Scientist: The surface to cover is mostly beta strands on small ribosomal subunit protein bS6 from Treponema denticola, and the binder is an antibody Fv.

Target: MRNYELMTVFPVEEDLYKPGIDALHSILADFGVQIKSEEPFGDRDLAYEIKKKTKGRYVLFNIEADPAKMIELDKRFKLITQMLTYLFVRLED

Starting binder: VH: QVQLVQSGAEVKKPGASVKVSCKAFGYTSNHDVMHWVRQAPGQGLEWVGWIFQVYKLTNYAQKFQGRVTMTRDTSISTAYMELSRLRSDDTAVYYCARRRTYDPEDVIWGQGTMVTVSS VL: DIQMTQSPSSVSASVGDRVTIACRASESISTKLNWYQQRPGKAPQLLIYAASSLRSGVPSRFSGSGSGTDFTLTINSLQPEDFATYYCQQNYTQTVTFGGGTKLEIK

Structure prediction before any mutation:
Amino acid sequence: MRNYELMTVFPVEEDLYKPGIDALHSILADFGVQIKSEEPFGDRDLAYEIKKKTKGRYVLFNIEADPAKMIELDKRFKLITQMLTYLFVRLED
Amino acid sequence: QVQLVQSGAEVKKPGASVKVSCKAFGYTSNHDVMHWVRQAPGQGLEWVGWIFQVYKLTNYAQKFQGRVTMTRDTSISTAYMELSRLRSDDTAVYYCARRRTYDPEDVIWGQGTMVTVSS
Amino acid sequence: DIQMTQSPSSVSASVGDRVTIACRASESISTKLNWYQQRPGKAPQLLIYAASSLRSGVPSRFSGSGSGTDFTLTINSLQPEDFATYYCQQNYTQTVTFGGGTKLEIK
């Protein structure tokens, strides 16, 4: 098990945000990922348009996950149409 | 052994700017949030803002929006807070405080920097 | 912004007393509340996080409780070093707010 920082960006519209973050939570649970913290970082203008949105809702996760599952986890995240973008960062031991 | 060391006291006139530095010793992580908090003489704590440099995110309290800029130079492990258009009610001790998003008890504070604004 | 209201603003107490300090949030903050201790001339120091968890090295005579909007800090058997100002602080939102503080003075 390894620690990762996961920064996520969702649409600010609630009818898109809620399905997006709910899908994210469901996928994390399916992979046995332990969420150690979940912190909002606010609604912000994007530097450039993503999926036709100019604003994004940033949510930072600190997670503990099996490194062997990260490739498949990433594939599942790419299917979340309501999530604008995300970035995993593996933290040092 | 981990500590934050701030620059020395400043005396400024109304309308000037001040830039306070906060140098980190004993750690090198980029995955922290640097807060700035001030305390006017005899008063309580007032949050000024934070910077999360790795994601290039800042957030400033509404009353400071447009007058404060927070930056960080990771090559020298130093955070800065610049406050412009100073007025007498900006007289306060300015603290930097580092937290980690992962470890809620891992909070450290600098010693504070007195900024005095007087004509 | 979430407003944090502390009471009392000051309290006089003797060594050995039990002291309770209250903090109320203007809206629910779950358990996202910290308590800080500030001695005169010193930077604040984290005492309690997540409403009730003691920071490593904090004496067990300190305790925190509450969730939602109403929180308390309790000091059992007050010691001379406990005379300080105490602040609550919410970290539920990205905009941090502090309570007005409670000054604990020796009687």

Colleague: All structures and binding effects here are computed, not measured. Numbering is sequential along each chain. Binder residues are marked heavy or light, and the rest are the target's.

Scientist: Heavy Tyr55 contacts Glu5, Met7 and Leu60; heavy Thr101, Leu60 and Asn62; heavy Tyr102, Asn3, Lys36 and Asn62. Is heavy p.Tyr55Leu + p.Thr101Pro + p.Tyr102Phe worth keeping?

Colleague: No, predicted binding declines sharply, with no reliable pose. Each substitution removes a hydroxyl, possibly costing hydrogen bonds to Glu5, Asn62 and Lys36.

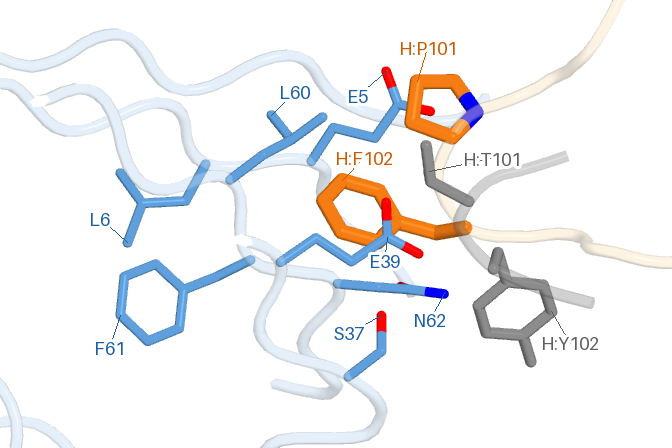
Heavy p.Thr101Pro + p.Tyr102Phe near Leu60 and Asn62, with old side chains gray, new ones orange and target residues blue. These views use one predicted model apiece and draw its polar contacts as dashes; the text counts only contacts that most of the models share.

Scientist: Heavy Phe52 rests against Phe41 and Leu60. Does heavy p.Phe52Lys + p.Tyr55Arg + p.Tyr102Leu make a stronger partner?

Colleague: No, a far weaker one is predicted, and its placement is uncertain. Two positive charges probably suit this hydrophobic patch less than rings do.

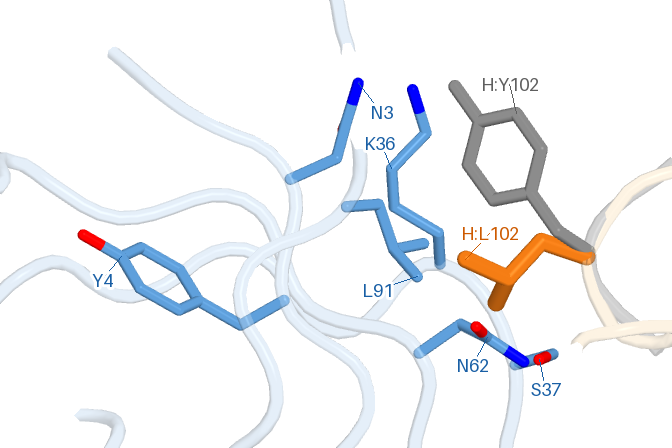
Heavy p.Tyr102Leu, overlaid on the parent's pose, near Asn3, Lys36 and Asn62.

Scientist: Heavy Leu57 touches Phe41, Arg44 and Tyr58, and heavy Thr58's backbone hydrogen-bonds to Arg44. Does heavy p.Leu57Ile + p.Thr58Ser + p.Tyr102Asn improve or worsen binding?

Colleague: It improves predicted binding and becomes the parent sequence, the basis for further comparisons. Heavy Ile57 and Ser58 preserve those contacts, heavy Asn102 touches only Asn62, and light Gln94 moves its hydrogen bond from Gly42's backbone to Pro40's. These contacts don't clearly explain the gain.

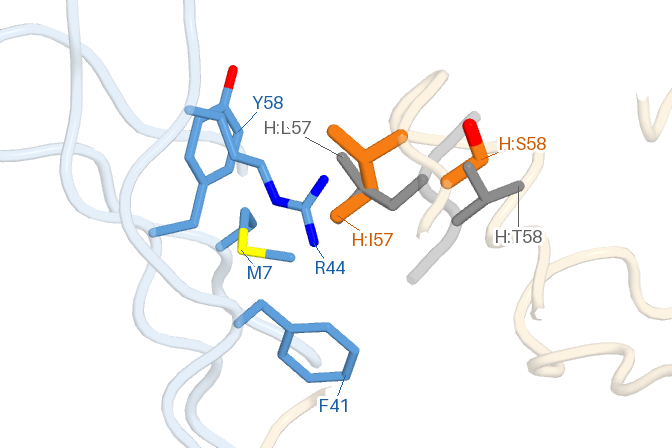
Heavy p.Leu57Ile + p.Thr58Ser near Phe41, Arg44 and Tyr58.

Scientist: Heavy Trp50 lies against Phe41, while heavy Thr101 touches Leu60 and hydrogen-bonds to Glu5 and Asn62. Does heavy p.Trp50Gln + p.Thr101Ser affect binding?

Colleague: It seems to: modelled binding weakens greatly. Heavy Gln50 still reaches Phe41 and heavy Ser101 keeps both bonds, but heavy Ser101 and Tyr55 lose Leu60. Reduced hydrophobic cover may outweigh new hydrogen bonds from heavy Asn59.

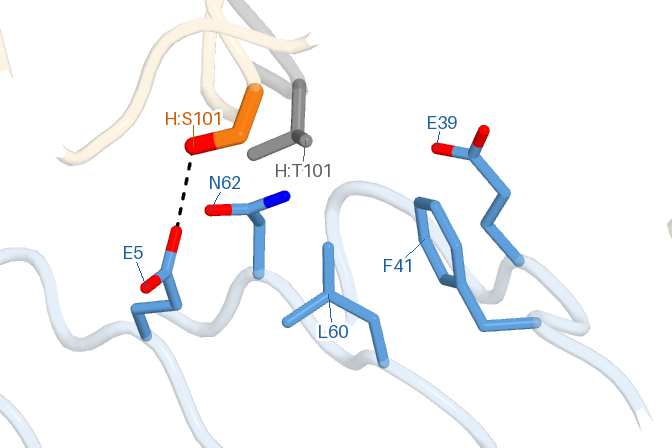
Heavy p.Thr101Ser near Glu5, Leu60 and Asn62.

Scientist: Heavy Asn102 touches Asn62, and light Gln94 meets Pro40, Phe41 and Gly42. True or false: heavy p.Asn102Tyr + light p.Gln94Asp strengthens binding.

Colleague: True, predicted binding improves, and both join the parent sequence. Heavy Tyr102 now reaches Leu91, while light Asp94 trades the Pro40 bond for a salt bridge with Arg44. Either the packing or the charge pairing could help.

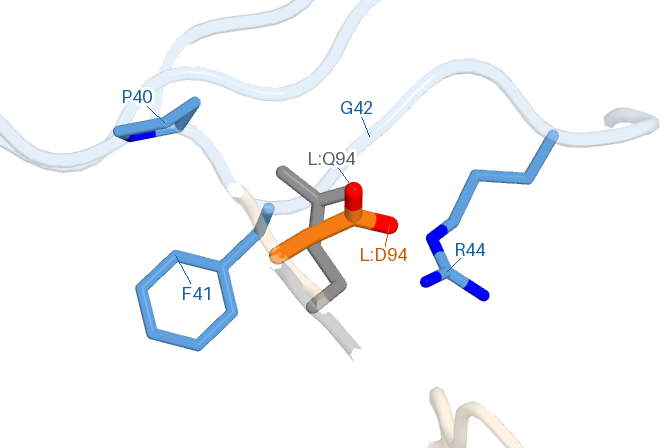
Light p.Gln94Asp near Phe41, Gly42 and Arg44.

Scientist: Heavy Ile57 sits against Phe41, Arg44 and Tyr58. Which way does affinity move with heavy p.Ile57Glu + heavy p.Tyr102Lys + light p.Asp94Leu?

Colleague: Steeply downward in the prediction, with no dependable pose. Leucine cannot form the Arg44 salt bridge, and glutamate probably fits poorly between aromatic rings.

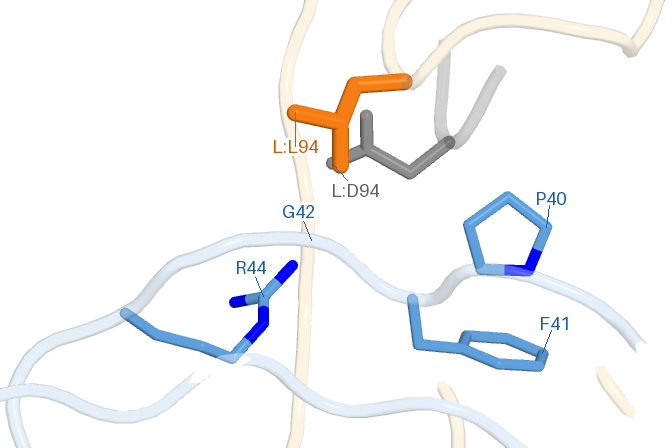
Light p.Asp94Leu, overlaid on the parent's pose, near Phe41, Gly42 and Arg44.

Scientist: Heavy Phe52 covers Phe41 and Leu60, and heavy Tyr102 covers Leu91. Would heavy p.Phe52Trp + p.Tyr102Phe be worth adopting?

Colleague: No, computed binding falls sharply. Heavy Trp52 adds Glu5 and Met7, and heavy Phe102 adds Asn62, but heavy Thr101 loses its Glu5 hydrogen bond. The larger indole may crowd that polar contact.

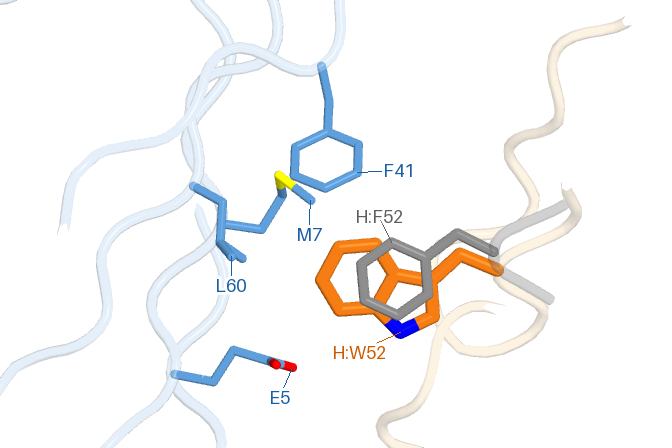
Heavy p.Phe52Trp near Glu5, Met7, Phe41 and Leu60.

Scientist: Heavy His31 hydrogen-bonds to Glu5 and touches Val89, while heavy Arg99 pairs with Glu39. Does heavy p.His31Met + p.Ile57Trp + p.Arg99Lys give a stronger partner than the parent sequence?

Colleague: No, a much weaker one is expected. Heavy Lys99 keeps the salt bridge and heavy Trp57 adds Met7, but heavy Met31 only grazes Glu5. Heavy Tyr55 and Thr101 also lose contacts there, so Glu5 may be left short of partners.

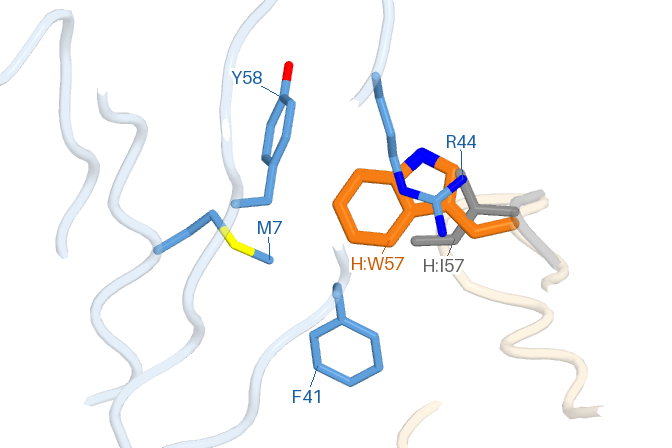
Heavy p.Ile57Trp near Met7, Phe41, Arg44 and Tyr58, with the parent overlaid on the new pose.

Scientist: Heavy Ile57 touches Phe41, Arg44 and Tyr58, and heavy Ser58 bonds to Arg44. Does heavy p.Ile57Leu + p.Ser58Ile improve or worsen binding?

Colleague: Neither; this round is predicted to be neutral, so the parent sequence stays. The contacts persist, probably because leucine resembles isoleucine and the hydrogen bond uses the backbone.

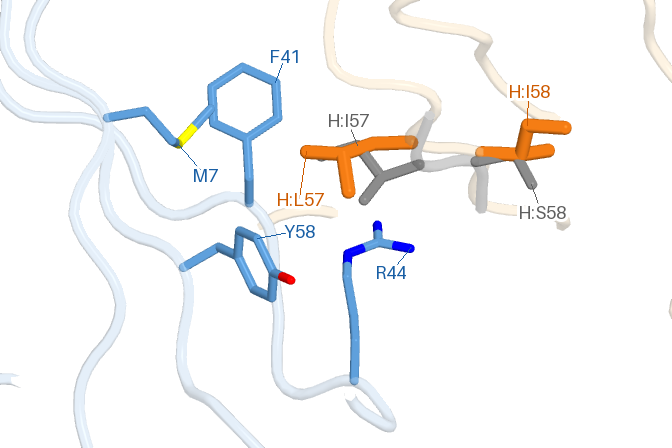
Heavy p.Ile57Leu + p.Ser58Ile near Phe41, Arg44 and Tyr58.

Scientist: Tell me whether heavy p.Phe52Asn + p.Ser58Asp + p.Arg99Asn, at residues contacting Phe41, Leu60, Arg44 and Glu39, affects binding.

Colleague: It seems to: predicted binding weakens greatly, leaving the pose unresolved. Losing both a ring against Phe41 and the charge opposite Glu39 is a plausible cause.

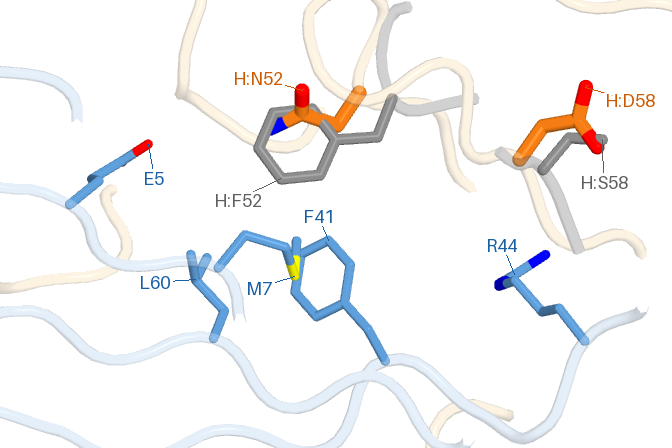
Heavy p.Phe52Asn + p.Ser58Asp near Phe41, Arg44 and Leu60.

Scientist: Heavy Trp50 and Thr101 both touch Phe41, the latter also Glu5, Leu60 and Asn62. True or false: heavy p.Trp50Asn + p.Thr101Asn strengthens binding.

Colleague: False; modelled binding gets far weaker, with no trustworthy placement. Small polar amides probably cover Phe41 poorly.

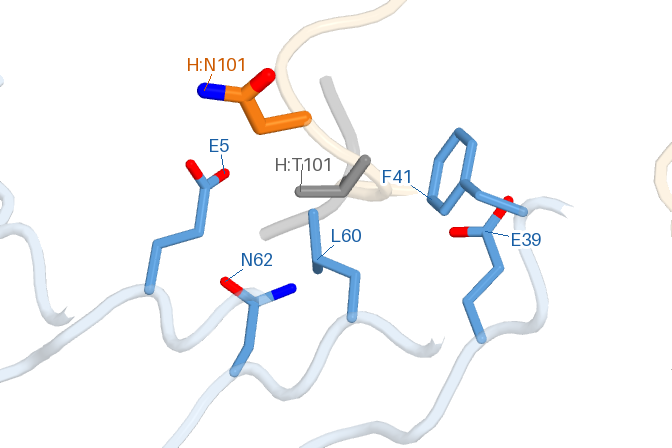
Heavy p.Thr101Asn, overlaid on the parent's pose, near Glu5, Phe41 and Asn62.

Scientist: Heavy Ile57 and Ser58 meet Arg44, and heavy Thr101 bonds to Glu5 and Asn62. Where does affinity go with heavy p.Ile57Trp + p.Ser58Trp + p.Thr101Asn?

Colleague: Far downward, by prediction. Heavy Trp57 adds Met7, but heavy Trp58 loses the Arg44 bond, and heavy Asn101 loses Glu5 and Phe41. Adjacent tryptophans may displace their loop.

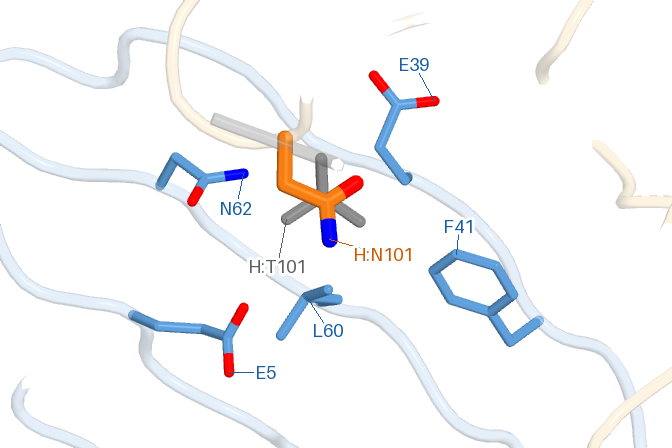
Heavy p.Thr101Asn near Glu5, Phe41, Leu60 and Asn62.

Scientist: Heavy Tyr55 contacts Glu5 and Met7, while heavy Phe52 and Thr101 share Phe41 and Leu60. Is heavy p.Phe52Ser + p.Tyr55Trp + p.Thr101Asp worth keeping?

Colleague: No, predicted binding drops steeply. Heavy Trp55 extends to Leu60, Leu87 and Val89, but heavy Ser52 loses Leu60, and heavy Asp101 sits beside Glu39 without the former hydrogen bonds. Repulsion between the acids probably contributes.

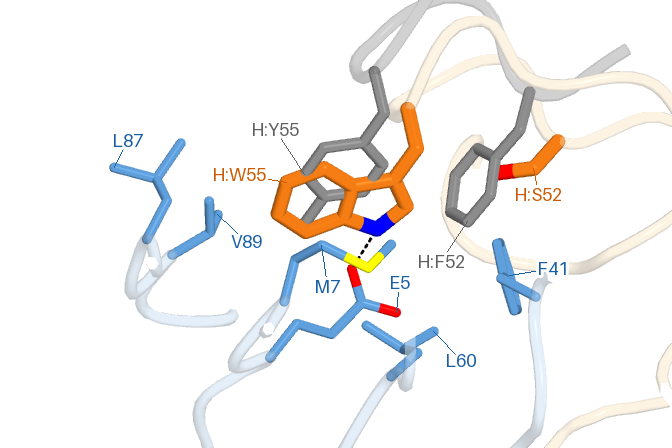
Heavy p.Phe52Ser + p.Tyr55Trp near Glu5, Phe41, Leu60 and Val89.

Scientist: Heavy Asn30 and light Asn91 make no lasting target contact. Does heavy p.Asn30Asp + light p.Asn91Arg make a stronger partner?

Colleague: No, an equivalent one is predicted, and neither substitution is kept. Heavy Asp30 stays unengaged, while light Arg91 forms a salt bridge with Glu39. That may add little because heavy Arg99 already pairs with it.

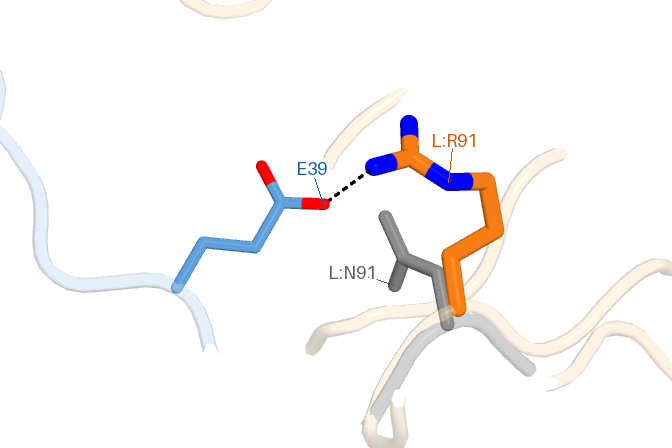
Light p.Asn91Arg near Glu39.

Scientist: Heavy His31 and Tyr55 hydrogen-bond to Glu5, and heavy Val33 touches Phe41. Does heavy p.His31Met + p.Val33Tyr + p.Tyr55Leu improve or worsen binding?

Colleague: It greatly worsens predicted binding, and no clear pose emerges. Two Glu5 hydrogen-bond donors disappear, and tyrosine may be too bulky beside Phe41.

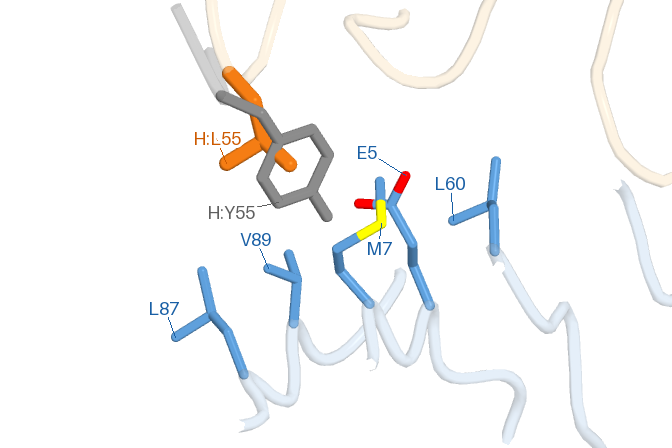
Heavy p.Tyr55Leu near Glu5, Met7 and Leu60.

Scientist: Heavy Val54 has no consistent contact, and heavy Tyr102 touches Leu91. Does heavy p.Val54Tyr + p.Tyr102Trp affect binding?

Colleague: It seems to: predicted binding improves, and both enter the parent sequence. Heavy Tyr54 reaches Val89, and heavy Trp102 spans Asn62 and Leu91. Larger side chains probably extend the interface's edges, though this round cannot separate their effects.

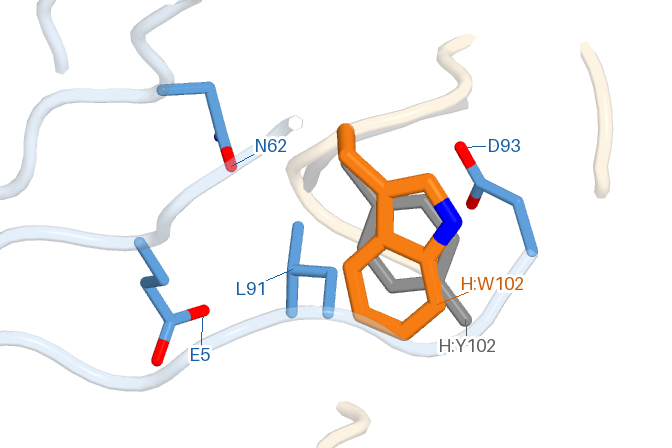
Heavy p.Tyr102Trp near Asn62 and Leu91.

Scientist: Which design ranks highest overall?

Colleague: That one, with predicted binding far better than the start's. It carries heavy p.Val54Tyr + p.Leu57Ile + p.Thr58Ser + p.Tyr102Trp, with light p.Gln94Asp.

Final binder: VH: QVQLVQSGAEVKKPGASVKVSCKAFGYTSNHDVMHWVRQAPGQGLEWVGWIFQYYKISNYAQKFQGRVTMTRDTSISTAYMELSRLRSDDTAVYYCARRRTWDPEDVIWGQGTMVTVSS VL: DIQMTQSPSSVSASVGDRVTIACRASESISTKLNWYQQRPGKAPQLLIYAASSLRSGVPSRFSGSGSGTDFTLTINSLQPEDFATYYCQQNYTDTVTFGGGTKLEIK

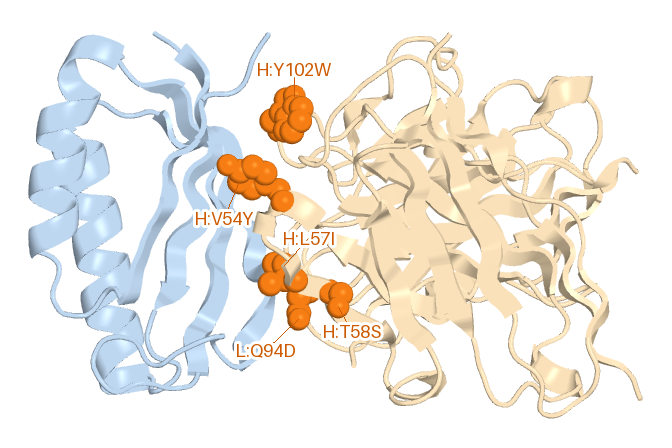
The final complex, with the target pale blue, the binder pale orange and side chains that differ from the start as orange spheres.

Scientist: What does this target want from a binder?

Colleague: The predictions favor hydrophobic cover around Phe41 and Leu60, using rings at heavy Trp50 and Phe52, compact heavy Val33, and isoleucine or leucine at heavy 57. They also favor hydrogen bonds to Glu5 from heavy His31, Tyr55 and Thr101, the last also engaging Asn62, and a positive charge at heavy 99 facing Glu39.

At the edges, they favor large aromatics at heavy 54 and 102, a backbone bond from heavy 58 to Arg44, and light Asp94 against Phe41 and Gly42, although its Arg44 salt bridge is absent from the final model.

Because the substitutions come in groups, these preferences are inferences. They argue against charged or small polar residues on the hydrophobic patch, an acid beside Glu39, and extra central bulk that costs Glu5 its hydrogen bonds.